Engineer: The target is a YchJ family protein from Flavobacterium sp.: MNHTNPCPCGSHLTLEECCLPYIQYEAMVTTSEKLMRSRFTAFYLHDAEYLYKTTHVSQKKYTNKSDILTWAQQNIWQKLEILNSTENTVEFKAYYLDENKIQQIHHEKSTFILFQNHWFYVDGKFY

The starting design is a 75-residue minibinder: MSEERIEEAAVKLLEKIKKSKQSSRYYYRRAASQYLNRYGIKSEKDKETFKRILREKLKEEEYKEIAEKLLEILE

Here is the predicted structure of the unmutated complex.
Amino acid sequence: MNHTNPCPCGSHLTLEECCLPYIQYEAMVTTSEKLMRSRFTAFYLHDAEYLYKTTHVSQKKYTNKSDILTWAQQNIWQKLEILNSTENTVEFKAYYLDENKIQQIHHEKSTFILFQNHWFYVDGKFY
Amino acid sequence: MSEERIEEAAVKLLEKIKKSKQSSRYYYRRAASQYLNRYGIKSEKDKETFKRILREKLKEEEYKEIAEKLLEILE
């Protein structure tokens, strides 16, 4: 039996069945939770292009792909835990190993917006 | 806003970044934005007070590198 690669986002689907179609622009993201899951997976895969493209324009002028890539690469992303989802918000804990290989938890309630039929990440409240 | 409240925001931001072990400009910008919004630091006067407090923290070795990068980002 071939070992299937579970999606990093924790959905219990394989990467190919869950987030990869979104990251490869082969399927449209239809909910803020799916966007959050695919963005976590993009951090795990170091896909700074996907992360940049899914960031709302209000945030883009202060952010570039190089800075996103640096943050994605500096950490080893381990697990995403979704705590609560609404239409426009997702509260989650992202588990990662930092540069010193110490486990850390990023706890955030992210806000998303639907604009021209595409979901975008706007900002979030850090816990 | 009182300077004491602005200092609280600055110190808590510095501690948050220090504990996170993050060094990326992306994380720093997002963390700074979150703390400025949470504490209602919106006027240019309050933002300048916030930056002045960060400059004072350049004298503290544990915060120096973090404060330098925050000041660079907040320009």

How does it sit?

Analyst: It has no reliably predicted position on the target. Every structure and outcome here is computed, and none has been measured experimentally.

Engineer: Each step makes replacements in the current lead, for now the starting binder. Do K19->H in helix 1, K21->W in the following loop and Y26->W in helix 2 make it better or worse?

Analyst: Worse, by prediction. Neither version settles into a pose, so contacts cannot explain why.

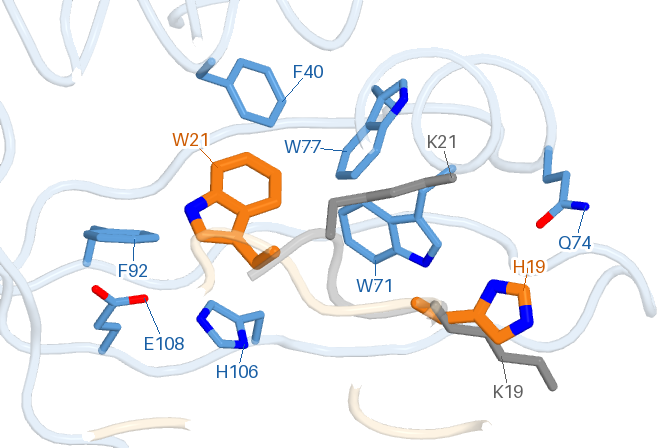
Binder K21->W and K19->H with target W71, W77 and H106, the old binder overlaid on the new pose (old side chains gray, new orange, target residues blue). Only one of the repeated predictions is pictured each time, with dashes for its possible hydrogen bonds; the text follows the consensus of the predictions, so the two can differ.

Engineer: How well does it bind after K19->E, loop replacement S24->D and R29->F in helix 2?

Analyst: Less well, the prediction says, and its placement stays uncertain.

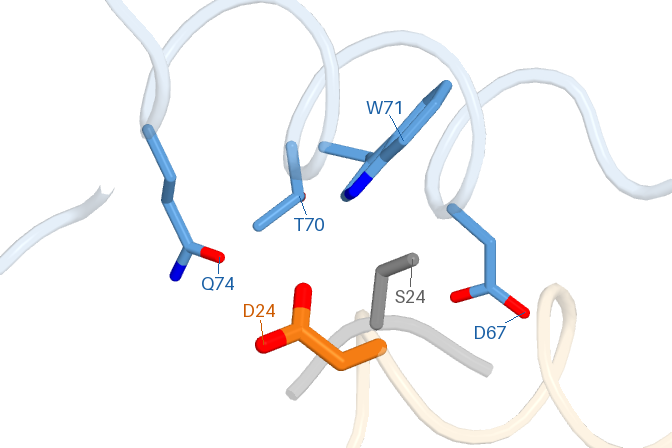
Binder S24->D with target D67, T70, W71 and Q74.

Engineer: K21->G, with R30->L and Q34->S in helix 2: keep or toss?

Analyst: Either. Predicted binding is about the same, with no clear pose, so the current lead stays.

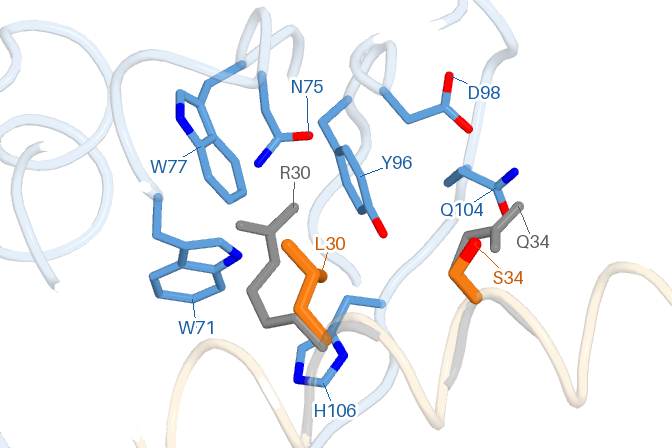
Binder R30->L and Q34->S with target W71, Y96 and H106.

Engineer: What follows from Y26->V, R29->L and Q34->D, all in helix 2?

Analyst: Decline, as computed. There is no dependable interface to interpret.

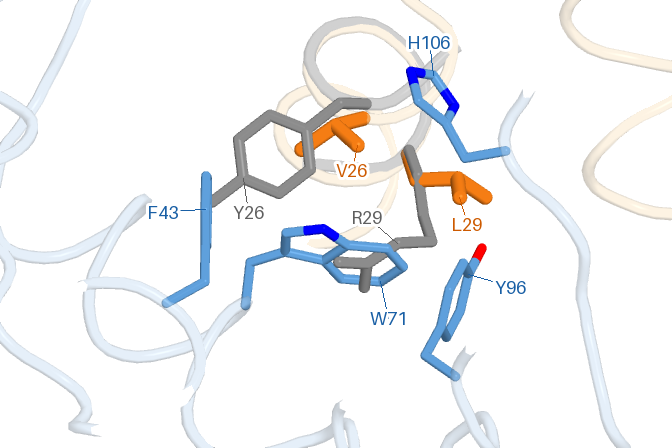
Binder Y26->V and R29->L with target F43, W71, Y96 and H106.

Engineer: Do S20->I in helix 1, S24->V in the loop and A31->V in helix 2 cost affinity?

Analyst: Yes, predicted affinity falls. The added hydrophobic surface yields no definite pose.

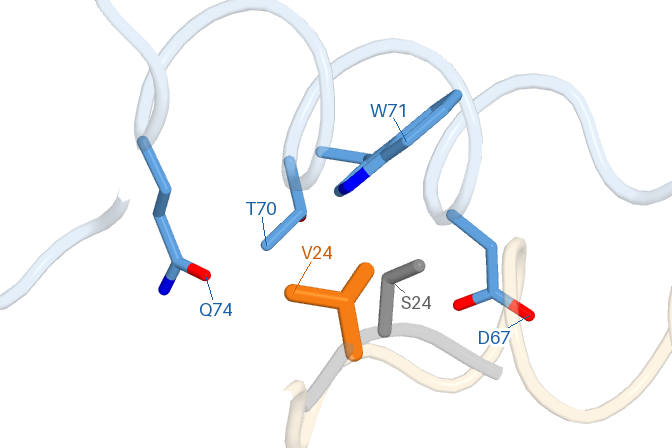
Binder S24->V with target D67, T70, W71 and Q74.

Engineer: Is the binder better or worse with S20->N, plus R25->K and Q34->H in helix 2?

Analyst: Neither; it is modelled as comparable. These polar swaps leave its position unresolved and are not carried forward.

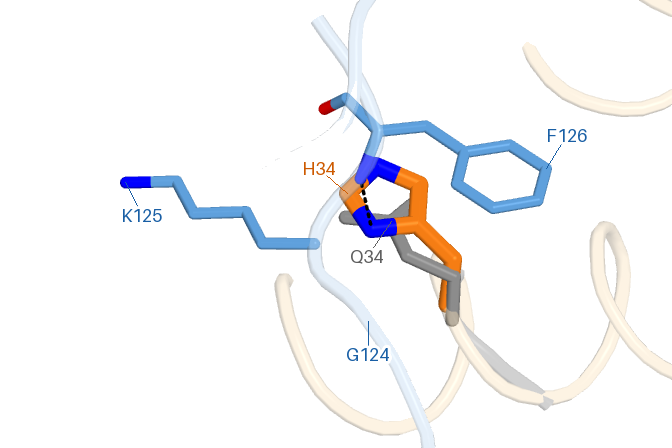
Binder Q34->H with target G124, K125 and F126.

Engineer: How does it bind after Y26->H, A31->L and Q34->F along helix 2?

Analyst: It is expected to bind less well, again without trustworthy contacts to suggest a cause.

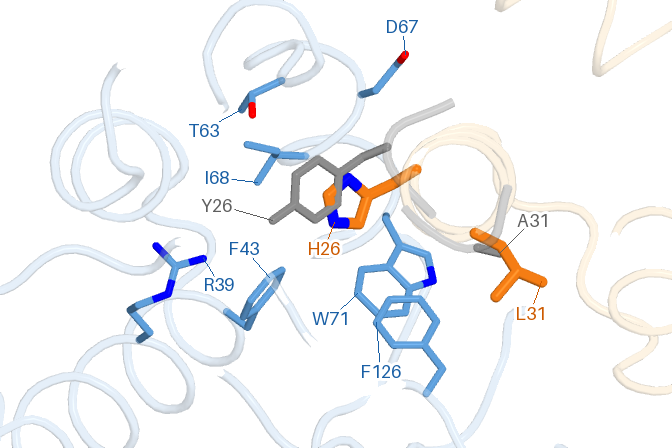
Binder Y26->H and A31->L with target F43, W71 and F126.

Engineer: K19->N, S33->R in helix 2 and K42->E in the loop beyond it: keep or toss?

Analyst: Keep; predicted binding improves greatly, and this becomes the current lead. A clear pose appears. Binder R33 forms a salt bridge with target D123, hydrogen-bonds to the G124 backbone and rests against F126. Binder N19 makes a backbone hydrogen bond with target N100, while E42 has no lasting contact. Arginine's reach and charge may help anchor helix 2, but the three replacements came together, so none earns sole credit.

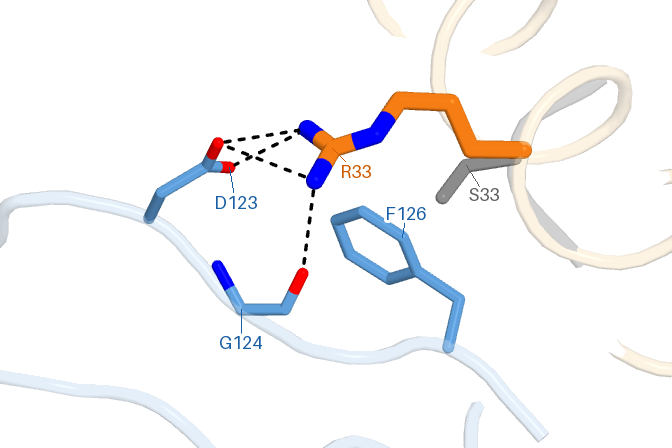
Binder S33->R with target D123, G124 and F126.

Engineer: In that pose, binder K21 hydrogen-bonds to target N100, R30 lies against target W71, H106 and F126, and R33 pairs with target D123. A verdict on K21->L, R30->E and R33->Q?

Analyst: Decline, and a large predicted one. The defined pose is gone. Possibly the lost polar bonds matter, and glutamate may be poorly suited to an aromatic patch.

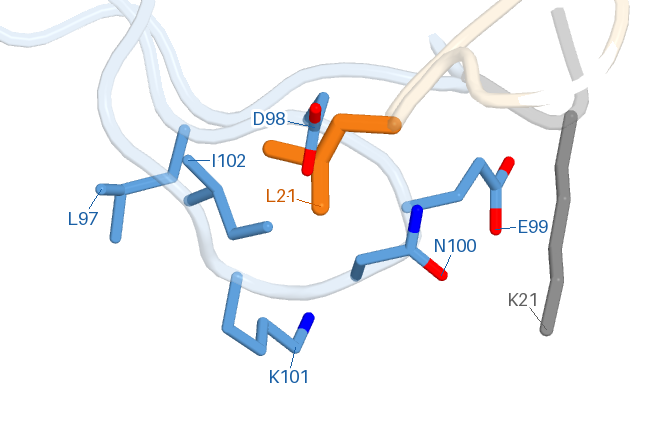
Binder K21->L, overlaid on the earlier pose, with target D98, E99 and N100.

Engineer: Binder R29 touches target Y62 and pairs with D123, while binder N37 touches target K125 and bonds to the F126 backbone. Is affinity lost with R29->D and N37->L, plus K21->M at the N100 contact?

Analyst: Yes, predicted affinity drops sharply, and no reliable pose remains. Aspartate may repel target D123, and neither hydrophobic side chain can supply a hydrogen bond like the one it replaces.

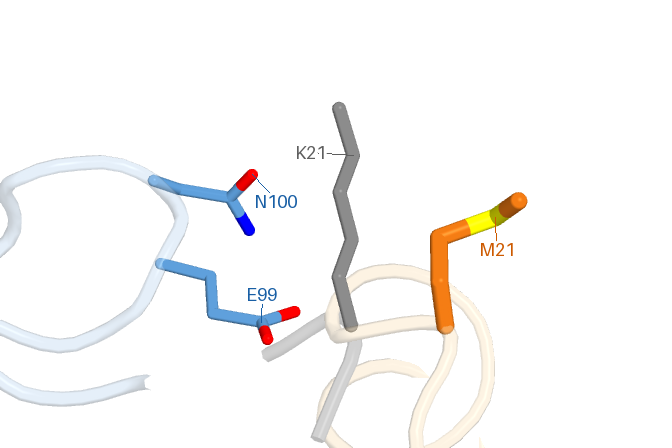
Binder K21->M with target E99 and N100.

Engineer: Binder Y26 nestles among target F43, T63, D67, I68 and W71. Binder Q34 meets target F126 and Y127, bonding to the latter's backbone. Better or worse with K21->H, Y26->M and Q34->Y?

Analyst: Far worse, as modelled, with a shifted pose. H21 moves from target N100 to D98 and Q104, M26 misses target F43 and I68, and Y34 touches target K125 and F126 without the backbone bond. New hydrogen bonds elsewhere apparently fail to compensate. Methionine may fill the site less fully than tyrosine's ring.

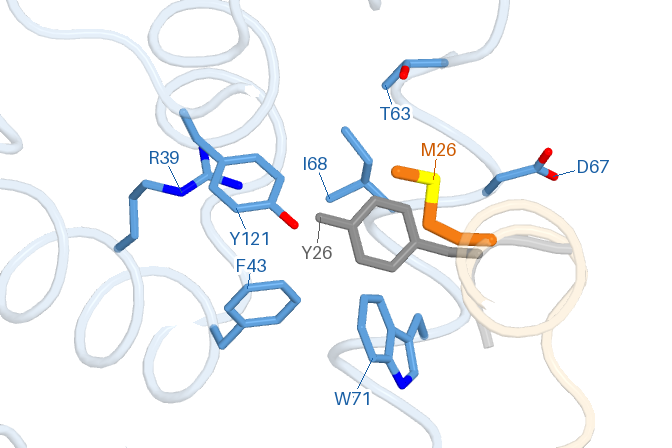
Binder Y26->M with target F43, T63, D67, I68 and W71.

Engineer: Binder N19 bonds to target N100, loop residue Q22 to target N75, and R29 to target D123. How is binding after N19->I, Q22->N and R29->N?

Analyst: Predicted to be much weaker. The binder shifts: I19 has no steady partner, N22 only grazes target W71 and Y96, and N29 bonds to the backbone of target Y62. The shorter side chains may not reach their old partners, and asparagine cannot form the salt bridge.

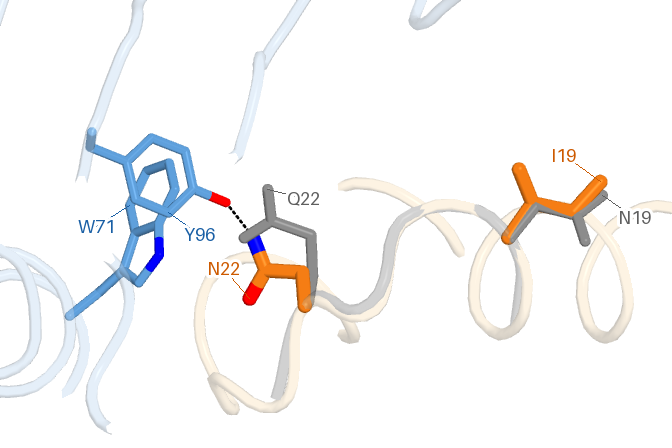
Binder Q22->N and N19->I with target W71 and Y96.

Engineer: Binder S20 just brushes target E99 and N100, while R29 and Q34 hold target D123 and Y127. Keep or toss S20->A, R29->Q and Q34->E?

Analyst: Toss; computed binding is much worse. A20 loses touch, Q29 skims target Y62 and T63, and E34 lies against target K125 and F126. Bonds to target N100 disappear too. Losing the salt bridge at 29 plausibly hurts, as may glutamate's inability to donate a hydrogen bond.

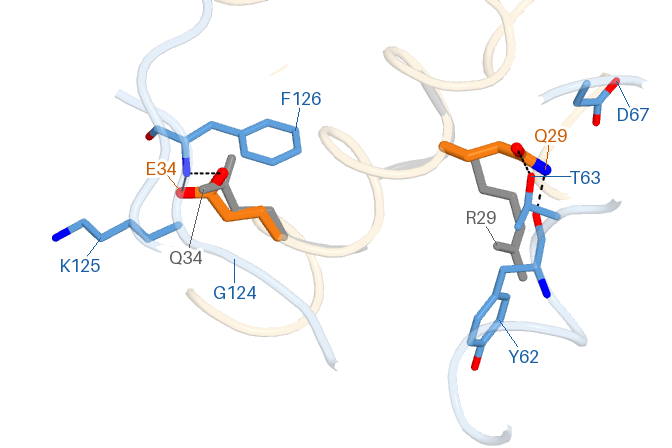
Binder Q34->E and R29->Q with target Y62, T63, K125 and F126.

Engineer: Binder Y26 fills the site by target F43 and W71, and R29 and R33 both pair with target D123. Your word for Y26->G, R29->N and R33->Q?

Analyst: Decline, predicted to be steep. The binder sits differently, with N29 against target F126, G26 hardly reaching it, and Q33 grazing target Q104 and Y127. Removing the ring and both charges probably unmoors helix 2.

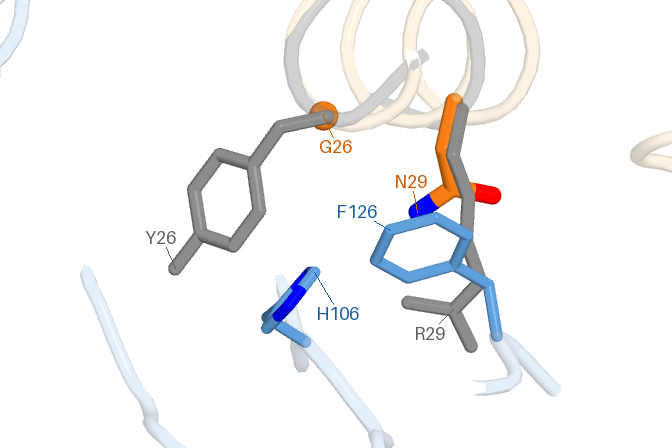
Binder Y26->G and R29->N with target H106 and F126.

Engineer: Binder R30 covers target W71, H106 and F126, R33 engages target D123, G124 and F126, and K45 in helix 3 has no stable contact. Do R30->I, R33->Y and K45->E lose affinity?

Analyst: No, predicted affinity rises, making this the current lead. I30 keeps the same partners, Y33 leans on target F126 without the old polar bonds, and E45 stays unengaged. Hydrophobic side chains may suit this aromatic surface, and the lower positive charge could contribute, though no replacement is isolated. A salt bridge at 33 appears dispensable.

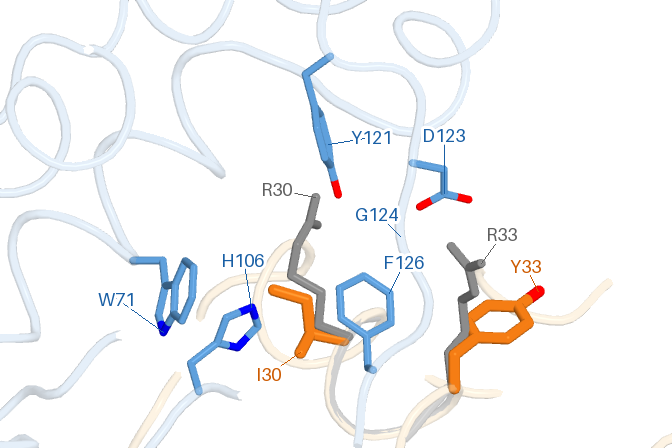
Binder R30->I and R33->Y with target W71, H106, D123 and F126.

Engineer: Binder I30 now occupies that patch, with N19 and Q34 still bonded to target N100 and Y127. Better or worse with N19->K, I30->Q and Q34->S?

Analyst: Much worse in the prediction. The pose shifts, K19 loses contact, and Q30 retains only target F126, although S34 bonds to the backbones of target G124 and F126. Glutamine may offer too little nonpolar surface, which isoleucine and arginine's long stem both provide.

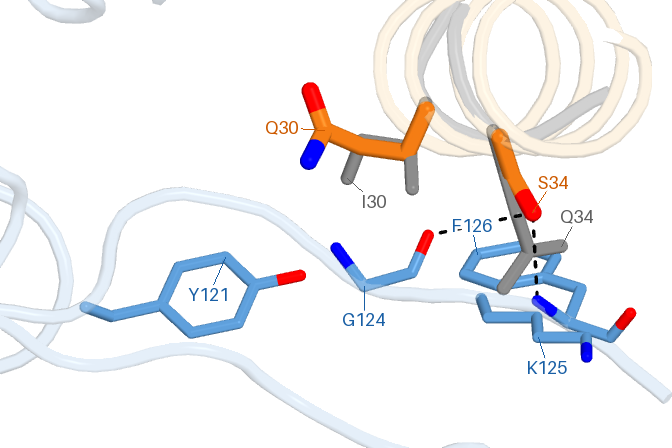
Binder Q34->S and I30->Q with target G124, K125 and F126.

Engineer: Which design is best overall?

Analyst: The one carrying K19->N, R30->I, S33->Y (by way of arginine), K42->E and K45->E, predicted to bind far better than the start: MSEERIEEAAVKLLEKIKNSKQSSRYYYRIAAYQYLNRYGIESEEDKETFKRILREKLKEEEYKEIAEKLLEILE

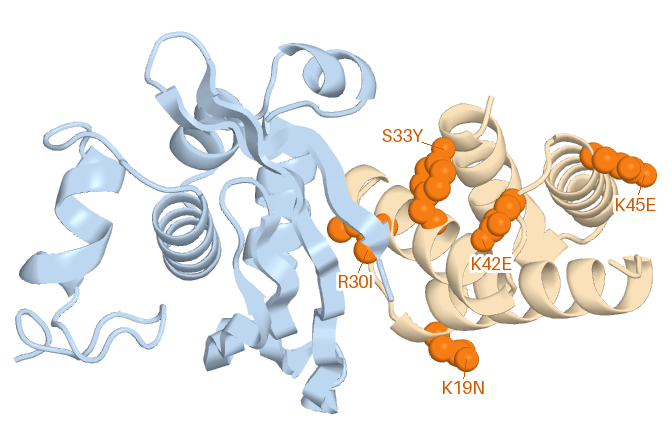
The final complex, with the target pale blue, the binder pale orange and side chains that differ from the start as orange spheres.

Engineer: So what does this target want from a binder?

Analyst: The predictions favor a helix laid across its aromatic residues, edged with polar bonds. That means an aromatic ring at binder position 26, beside target F43, I68 and W71, a hydrophobic side chain at 30 against target W71, H106 and F126, and a large one at 33 over target F126. They also favor a positive charge at 29 for target D123, and amides at 34 and 37 for the target's Y127 and F126 backbones. Ahead of that helix, polar binder residues N19, K21, Q22, S23 and S24 bond to target N100, N75, Q74 and D67.

The predictions disfavor losing Y26 or R29, placing acids at 29, 30 or 34, and making 21 hydrophobic. Since the replacements came in groups, each preference remains an inference.